Let me begin with a tryptophan, the very last residue of the target chain, where it offered a broad aromatic face to an antibody Fv. The target was a bacterial protein containing a KARI N-terminal Rossmann domain. Every structure here was modelled, and every binding outcome was predicted from those models, not measured.

The target sequence: MESSSSSLQVPEYLLGKRVAILGYSRAGQEYAKLLREKEISVVIGLRPVDDSWAKAEDDGFTVKTLWEAVESASIIQVW

The starting Fv: VH: EVQLQQSGAELVRPGALVKLSCKASGFTDDLYFTHWVKQRPEQGLEWIGRIFMEFDDTIYDPKFQGKASITADTSSNTAYLQLSSLTSEDTAVYYCARSPIFFIPTGMEYWGQGTSVTVSS VL: DIQMTQSPASLSVSVGETVTITCRASENIFKFLAWYQQKQGKSPQLLVYAASNLADGVPSRFSGSGSGTQYSLKINSLQSEDFGNYYCQHSLFEPPLTFGGGTKLEIK

This is the structural model for those sequences.
């Protein structure tokens, strides 16, 4: 896959918002990192038993349960 | 205007392979999941899987692993569904549909017209 | 996998009646539920998203409700154009994004 994540535009309506990313699959990881590069606030929402919880924390993201993430954000992206 | 245009009906023999297409037009951006949905005659809807074209990211229902392959050509805004080793169980109408990747999940807001696949000996 | 149990499987009702279709998820889906209408020979169309939001152009006689594992679609004062099939679907991030089994709404 070419550098599509680095070339993906971030919509202007995300600026100044807190985004919840539900799921931490490859696409969720790429988008979370892109948003962080653009200084957009991100929280990762996962089930407590999700194998990717530790990876999301190791990557430096705040991780919450699905409901907690939804409650803390103004925009939701589901992966 | 926003449109998902699907390829035409297919009549094929068991064991064959088909590749269906779904061309998106009129969308202001590419921030959509493209889904494929199966509907057998007089049956309900079955979600096959989805692709995010920009990342070439696909996810399938486990029931369709090995049967279905979803790909895309971002330059033409076209998603594809390939079905292999066709049997009579694959006779169905196949829909593509799109849902946005941002904000509260809206479900599948846009639908193609469906493509009929008939598998007969 | 999240299972969606939809009931009833079919209804035979008259124009002007009020109907309720229910959908139960095997676990909490946090109101990430959509409802679709499919008329004979047509593609499905989105009616309701996020449990209770009407899609654009959907008449106000339709309403969705529910939370947790229990959700309902209500149709007040049925019109002749409302007959057809109805499906729920969870849209929680964890695939497969399963549909309910459907409800066939027929004229009595």
């Amino acid at each position: 896959m070419e550098s599509s994540s680095s070339s993906l535009q971030v919509p202007e309506y995300l600026l100044g918002k807190r985004v919840a990313i539900l799921g931490y699959s490859r696409a969720g990881q790429e988008y979370a990192k892109l948003l962080r590069e653009k200084e957009i606030s991100v929280v990762i929402g996962l089930r407590p038993v999700d194998d990717s919880w530790a990876k999301a924390e190791d990557d430096g993201f705040t991780v919450k349960t699905l409901w907690e993430a939804v409650e803390s954000a103004s925009i939701i992206q589901v992966w | 205007e926003v449109q998902l245009q699907q390829s035409g009906a297919e009549l094929v023999r068991p064991g064959a392979l088909v590749k269906l297409s779904c061309k998106a037009s009129g969308f202001t951006d590419d921030l959509y999941f493209t889904h494929w949905v199966k509907q057998r005659p007089e049956q309900g809807l079955e979600w096959i899987g989805r692709i995010f074209m920009e990342f070439d990211d696909t996810i399938y229902d486990p029931k369709f692993q090995g049967k279905a392959s979803i790909t895309a050509d971002t330059s033409s805004n076209t998603a594809y569904l390939q079905l292999s080793s066709l049997t009579s169980e694959d006779t169905a109408v196949y829909y593509c549909a799109r849902s946005p990747i941002f904000f509260i999940p809206t479900g599948m807001e846009y639908w193609g017209q469906g493509t009929s696949v008939t598998v007969s000996s | 996998d999240i299972q969606m149990t939809q009931s009833p499987a079919s209804l035979s009702v008259s124009v002007g009646e009020t109907v309720t279709i229910t959908c139960r998820a095997s676990e909490n889906i946090f109101k990430f539920l959509a409802w679709y209408q499919q008329k004979q020979g047509k593609s499905p169309q989105l009616l309701v998203y996020a449990a209770s939001n009407l899609a654009d152009g959907v008449p106000s006689r339709f309403s969705g409700s529910g939370s947790g594992t229990q959700y309902s679609l209500k149709i007040n004062s049925l019109q002749s154009e409302d007959f057809g099939n109805y499906y729920c679907q969870h849209s929680l991030f964890e695939p497969p994004l399963t549909f309910g089994g459907g409800t066939k709404l027929e004229i009595k």

I number each chain sequentially, without an antibody numbering scheme. That tryptophan was target W79, and heavy-chain F33, F52 and F55 gathered around it. CDR-H3 lay along the target strand leading up to it, while the light chain reached toward target R47, L66 and W67. Each step mutated the running best, initially this starting design.

We began with heavy-chain F102I/light-chain F30H, and with those mutations made, the binder was predicted to bind worse. Heavy-chain F102 had rested against target P11, L14, Y31 and Q77, and light-chain F30 against target L66 and W67. The variant could not be placed reliably, so I can only suggest that a polar histidine suited that greasy patch poorly.

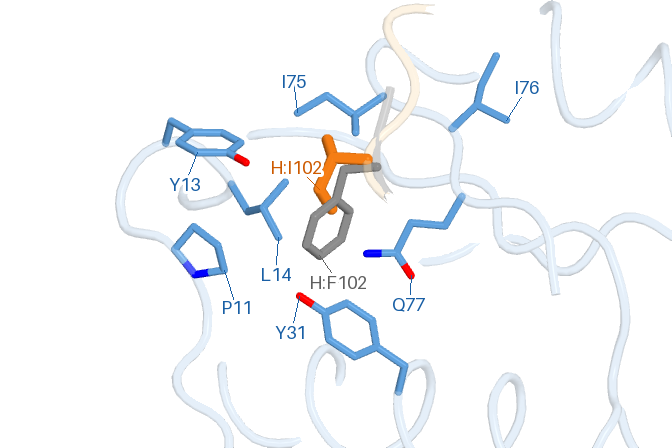
Heavy-chain F102I near target P11, L14, Y31 and Q77, with the old side chain gray, the new one orange and target residues blue. In every panel, a dashed line is a polar contact in that particular model; the description keeps to bonds found in a majority of the models.

Next came heavy-chain F55Y/light-chain L92F, predicted to be about on par with the running best. In CDR-H2, tyrosine kept the phenylalanine's contacts with target L8, A27, E30, Y31 and W79, and its backbone hydrogen bond to target R26. The light-chain position went from grazing target V78 to no lasting contact. With so little changed, the starting design stayed.

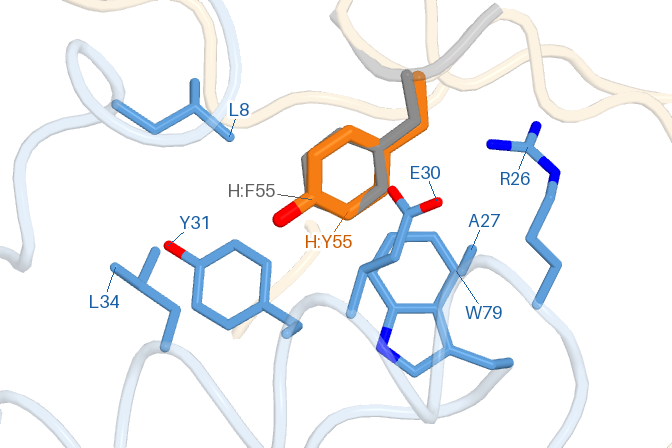
Heavy-chain F55Y among target L8, R26, A27, E30, Y31 and W79.

The heavy-chain L31F/D57S variant was predicted to be far less able to bind. The CDR-H1 leucine had leaned on target P11, and the CDR-H2 aspartate on target A27. No trustworthy pose emerged to show whether added bulk or lost charge mattered more.

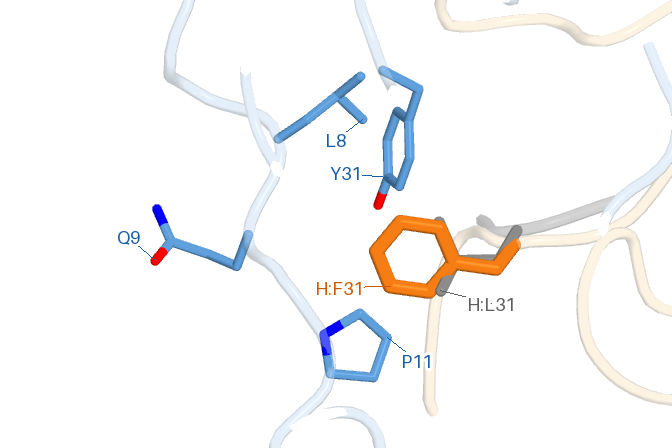
Heavy-chain L31F beside target L8, Q9, P11 and Y31.

If I had to sum up the prediction for heavy-chain F33E/P105F, it would be much worse. Heavy-chain F33 had lain against target W79, while the CDR-H3 proline had no regular partner. The variant's placement was uncertain, but a carboxylate is a poor substitute for a ring beside tryptophan, and losing proline may have loosened the loop.

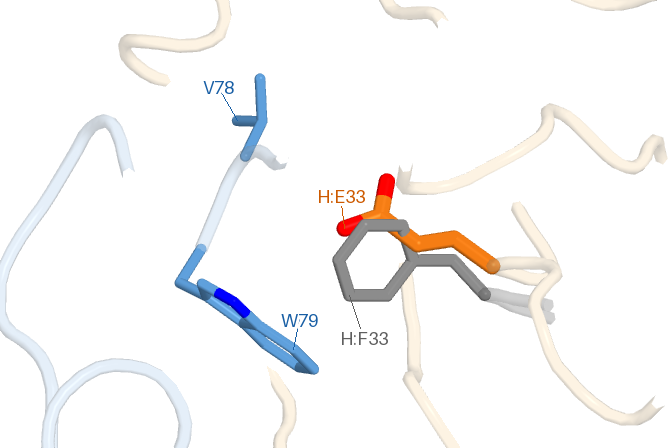
Heavy-chain F33E beside target V78 and W79.

Predicted binding under heavy-chain F52I/light-chain L92I was severely impaired. Heavy-chain F52 had also pressed on target W79, whereas light-chain L92 only brushed target V78. I would suspect the lost ring, although there was no dependable model to check.

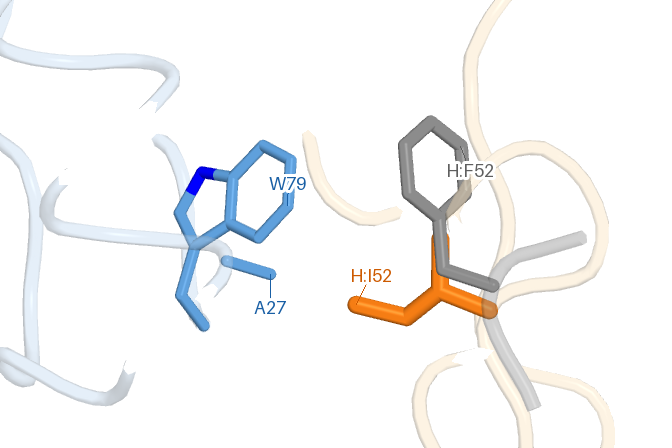
Heavy-chain F52I near target A27 and W79.

With heavy-chain F55L/D57L, the binder was expected to bind worse. These replaced a ring that spanned target L8, W79 and the helix carrying A27, and an aspartate against that same helix. Where the leucines sat was unresolved, and we still had the starting design.

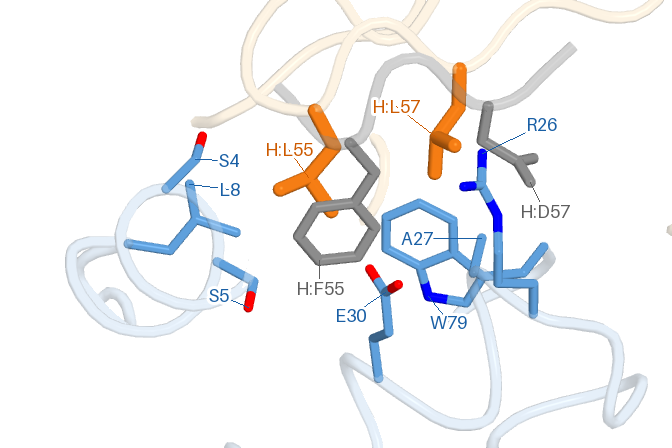
Heavy-chain F55L/D57L near target L8, R26, A27, E30 and W79.

Heavy-chain F55I/F102G came out as likely tighter than the running best. Isoleucine kept target A27, E30 and the backbone bond to R26, but let go of L8, Y31 and W79. Glycine gave up the ring's packing and made a backbone hydrogen bond to target Q77. Meanwhile, target Y31 lost heavy-chain I101 but gained heavy-chain L31, which also reached target W79, and heavy-chain D57 met target R26. Perhaps removing a side chain let CDR-H3 settle against the strand. Both mutations were carried forward.

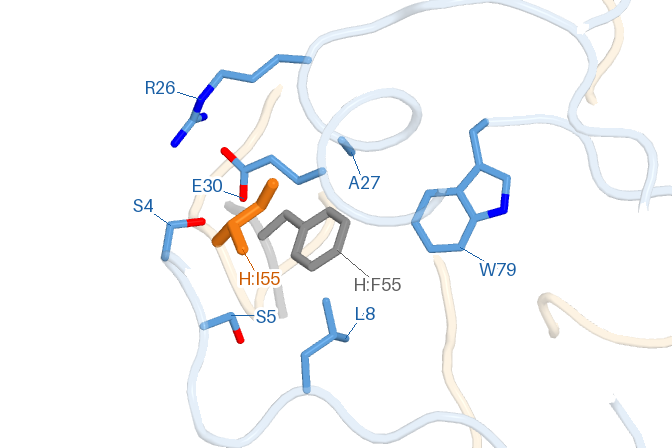
Heavy-chain F55I near target L8, R26, A27, E30 and W79.

The heavy-chain I101V/light-chain F30L variant was predicted to leave the binder far less able to bind. Heavy-chain I101 had by now settled against target Q77 and W79, with a backbone hydrogen bond to target Y13, and light-chain F30 still covered target L66 and W67. Both side chains shrank, but without a credible pose the loss was unexplained.

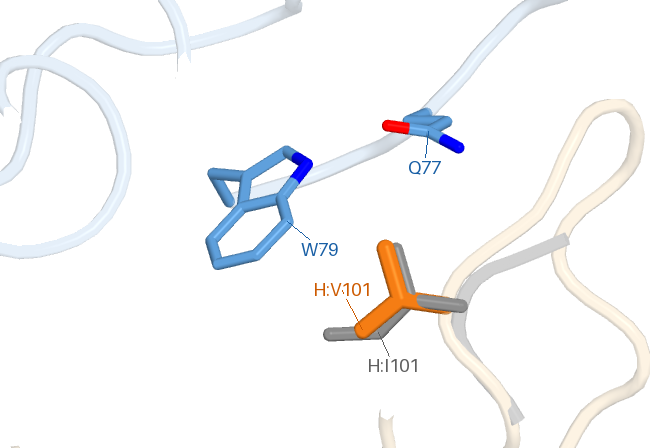
Heavy-chain I101V, laid onto the earlier design's pose, beside target Q77 and W79.

My word for heavy-chain I55F/light-chain S91M, going by the prediction, would be better. The restored ring lacked the backbone bond to target R26 but added target S5, L8 and Y31 to A27 and E30. The CDR-L3 methionine just grazed target V78, where serine had made no lasting contact. Wider coverage by the ring seemed the likelier cause, though neither change was tested alone. This became the running best.

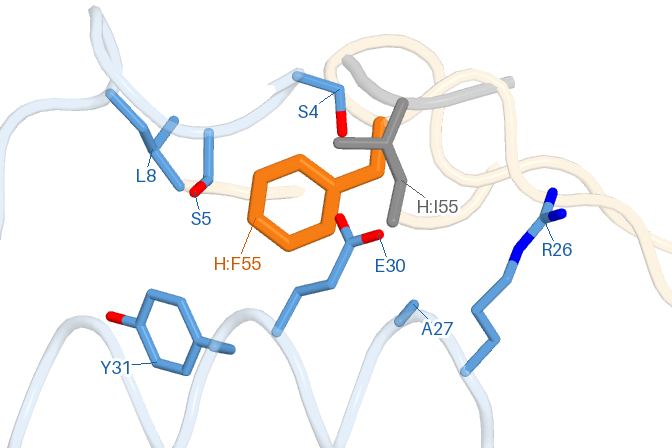
Heavy-chain I55F among target S5, L8, A27, E30 and Y31.

Under heavy-chain F55Y/light-chain F93I, computed binding was impaired. Tyrosine lost target Y31, and the CDR-L3 isoleucine kept target L22, G23 and L66 while trading L46 for V78. Heavy-chain P105 also left target I76, and light-chain N28 lost its backbone bond to target R47. Since tyrosine had seemed tolerable earlier, I leaned toward blaming the lost light-chain ring.

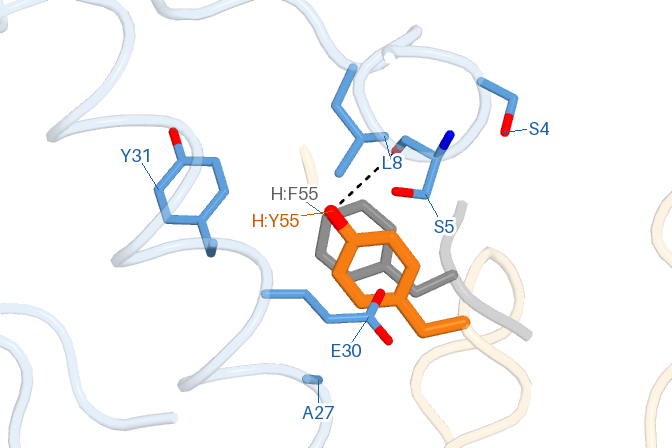
Heavy-chain F55Y near target S5, L8, A27, E30 and Y31.

Given heavy-chain F55L/I59L, the binder was predicted to bind worse. Leucine at heavy-chain 55 recovered the backbone bond to target R26 but missed target S5 and Y31, and position 59 lost its faint touch on target S25. Light-chain F32 and F93 gained target V70 and V78 respectively, apparently too little compensation, while light-chain N28 again released target R47.

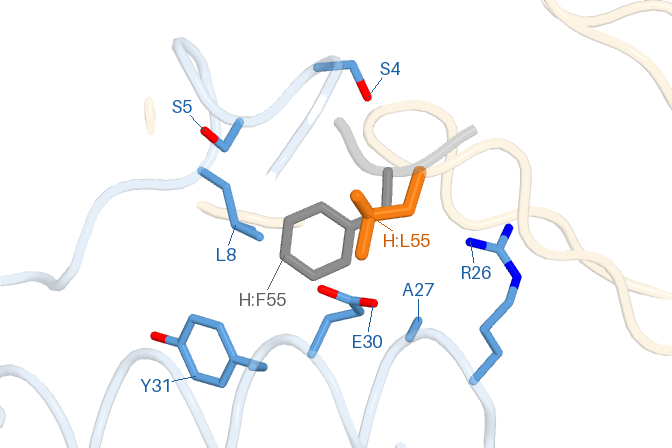
Heavy-chain F55L near target S5, L8, R26, A27, E30 and Y31.

Heavy-chain F55L/I101P registered as likely looser than the running best. Leucine again missed target S5 and Y31, and proline kept target Q77 but no longer reached W79. Every pair containing heavy-chain F55L had now fallen short, which suggested that the broader ring served this surface better.

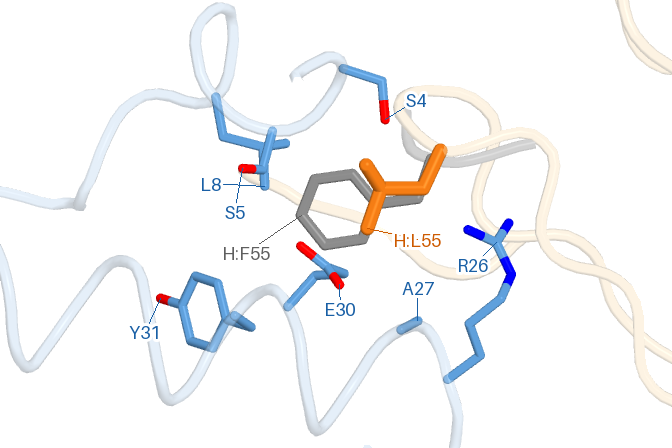
Heavy-chain F55L beside target S5, L8, R26, A27, E30 and Y31.

The light-chain F30L/P96Q variant was expected to be better able to bind. The CDR-L1 leucine kept target L66 and W67, and light-chain 96 had no lasting target contact before or after. Light-chain F32 shifted from target L22 to V70, and light-chain N28 lost its bond to target R47. These contacts did not really explain the gain, but both mutations were kept. Leucine's tolerance here also cast suspicion on heavy-chain I101V in their earlier pairing.

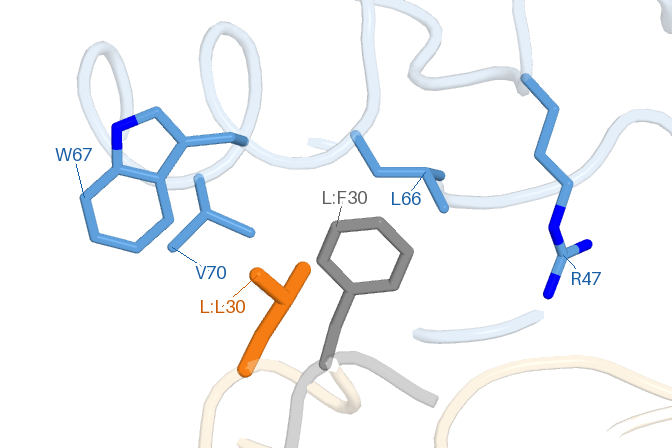
Light-chain F30L near target R47, L66, W67 and V70.

In a word, the prediction for heavy-chain F33Y/F103M was worse. Tyrosine exchanged packing against target W79 for a hydrogen bond to the backbone of target V78. Methionine kept target Y13 and the backbone pairing with I76 but lost I75, and heavy-chain F52 slipped off target A27. The new bond apparently did not repay the lost nonpolar contact.

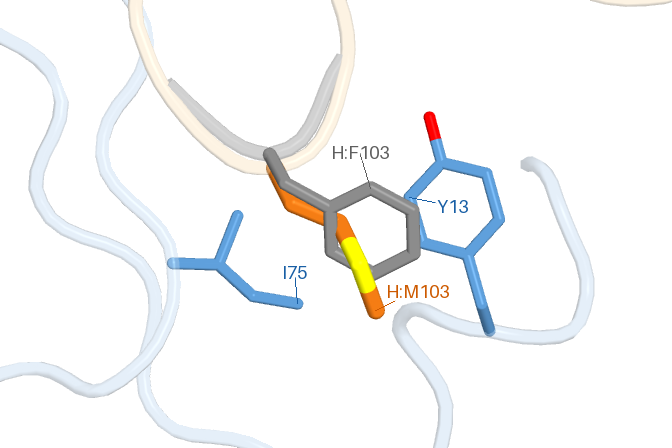
Heavy-chain F103M beside target Y13 and I75.

Modelled binding under heavy-chain I101N/M108L was badly impaired. Asparagine stayed against target Q77 and W79 and made backbone-mediated hydrogen bonds with target Q77 and V78, but the bond to target Y13 disappeared. Heavy-chain P105 left target I76, light-chain F32 regained target L22, and heavy-chain 108 stayed out of steady contact. Burying an amide where isoleucine had been may have cost more than the new bonds returned.

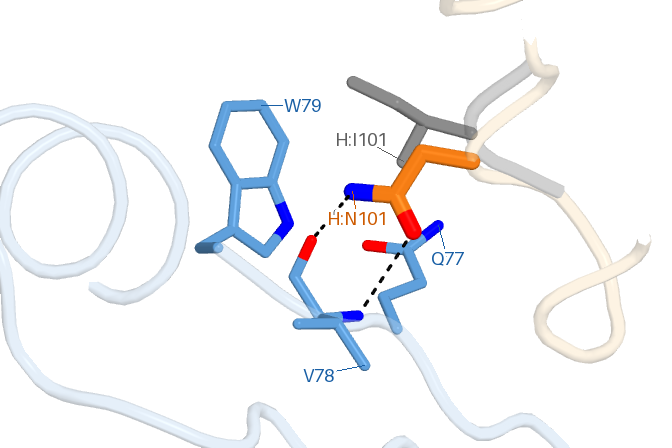
Heavy-chain I101N beside target Q77, V78 and W79.

Once heavy-chain F52V/light-chain E94W were made, the binder was predicted to bind worse. The glutamate, near target R47 at the start, no longer had a steady partner; its replacement lay against target V78 and W79 and hydrogen-bonded to the latter's backbone. But valine scarcely reached target W79, where phenylalanine had covered both it and A27. Heavy-chain F33 moved from target W79 to V78, heavy-chain F55 picked up W79, and heavy-chain E54 lost target L8. The original aromatic arrangement seemed hard to replace.

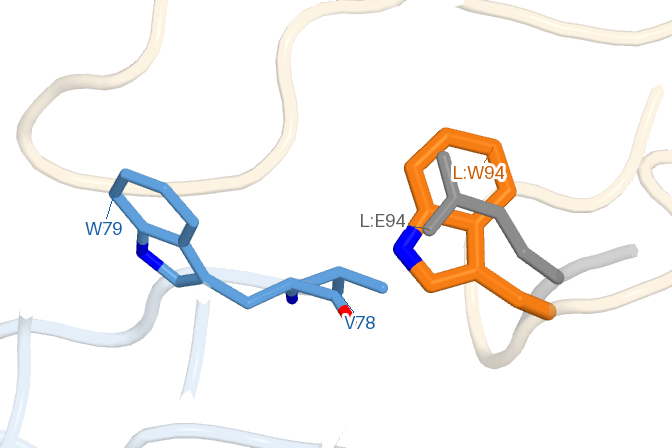
Light-chain E94W beside target V78 and W79.

Heavy-chain G102N/light-chain F93W came out as likely far looser than the running best. Asparagine lost glycine's backbone bond to target Q77 and only skimmed I76 and Q77, while heavy-chain I101 lost its bond to target Y13. Tryptophan kept target L22 and G23 but lost R47 and L66. Either larger residue may have been too big to seat properly.

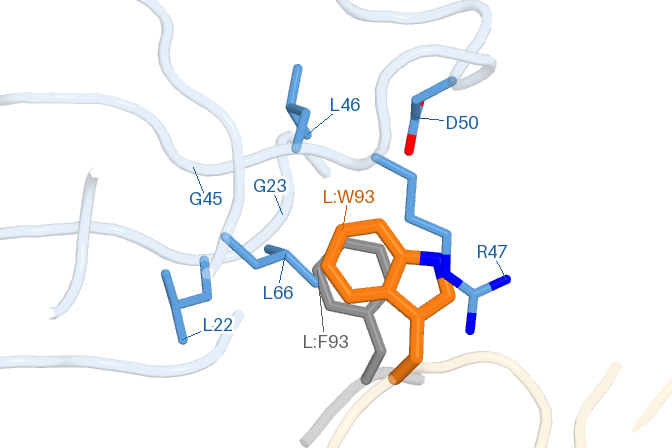
Light-chain F93W near target L22, G23, R47 and L66.

The heavy-chain G102P/light-chain F32Y variant was predicted to be far less able to bind. Tyrosine preserved the contacts with target V70 and I76. Proline, rigid and lacking a backbone NH, lost the bond to target Q77 and merely brushed the strand. Heavy-chain I101 again lost its bond to target Y13, and heavy-chain F55 left target S5. The damage seemed to centre on CDR-H3.

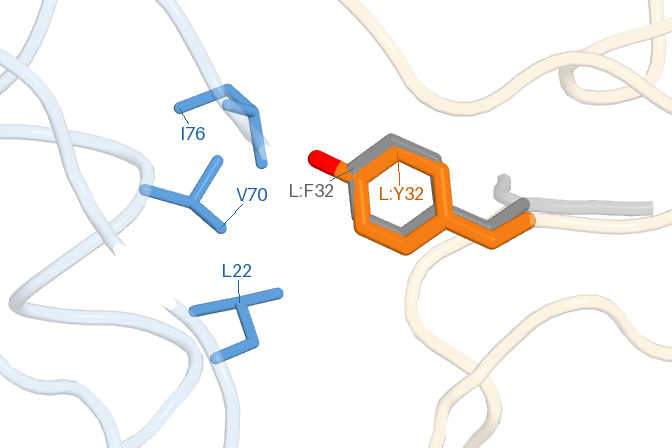
Light-chain F32Y beside target L22, V70 and I76.

The best design overall therefore carried heavy-chain F102G and light-chain F30L/S91M/P96Q, with heavy-chain 55 back at phenylalanine. It had a confidently modelled interface and was predicted to bind far better than the start.

Its sequence: VH: EVQLQQSGAELVRPGALVKLSCKASGFTDDLYFTHWVKQRPEQGLEWIGRIFMEFDDTIYDPKFQGKASITADTSSNTAYLQLSSLTSEDTAVYYCARSPIGFIPTGMEYWGQGTSVTVSS VL: DIQMTQSPASLSVSVGETVTITCRASENILKFLAWYQQKQGKSPQLLVYAASNLADGVPSRFSGSGSGTQYSLKINSLQSEDFGNYYCQHMLFEPQLTFGGGTKLEIK

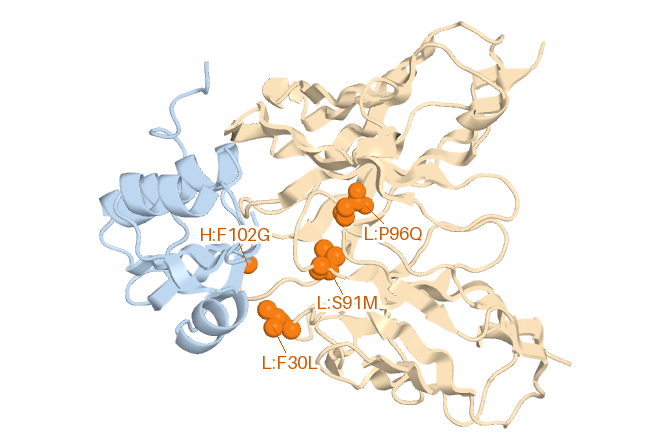
The whole final complex, with the target pale blue, the binder pale orange and side chains that differ from the start as orange spheres.

So what did this target want? Remembering that mutations always came in pairs, the predictions favored a nonpolar cradle for target W79, built from heavy-chain L31, F33, F52 and I101. They favored phenylalanine at heavy-chain 55, spanning target L8 and the helix at A27, E30 and Y31, with heavy-chain D57 forming a salt bridge to target R26. Along the strand, they favored glycine at heavy-chain 102, bonding through its backbone to target Q77, and heavy-chain F103, pairing with the backbone of target I76 while covering Y13 and I75.

On the light chain, they favored F93 against target L22 and L66, a hydrophobe such as leucine at 30 against target L66 and W67, and a ring at 32 against target V70 and I76, with E27 answering the charge of target R47. They discouraged replacing the glycine at heavy-chain 102, shrinking the ring at heavy-chain 52, resizing light-chain 93, and trading nonpolar packing around target W79 for charge or extra hydrogen bonds.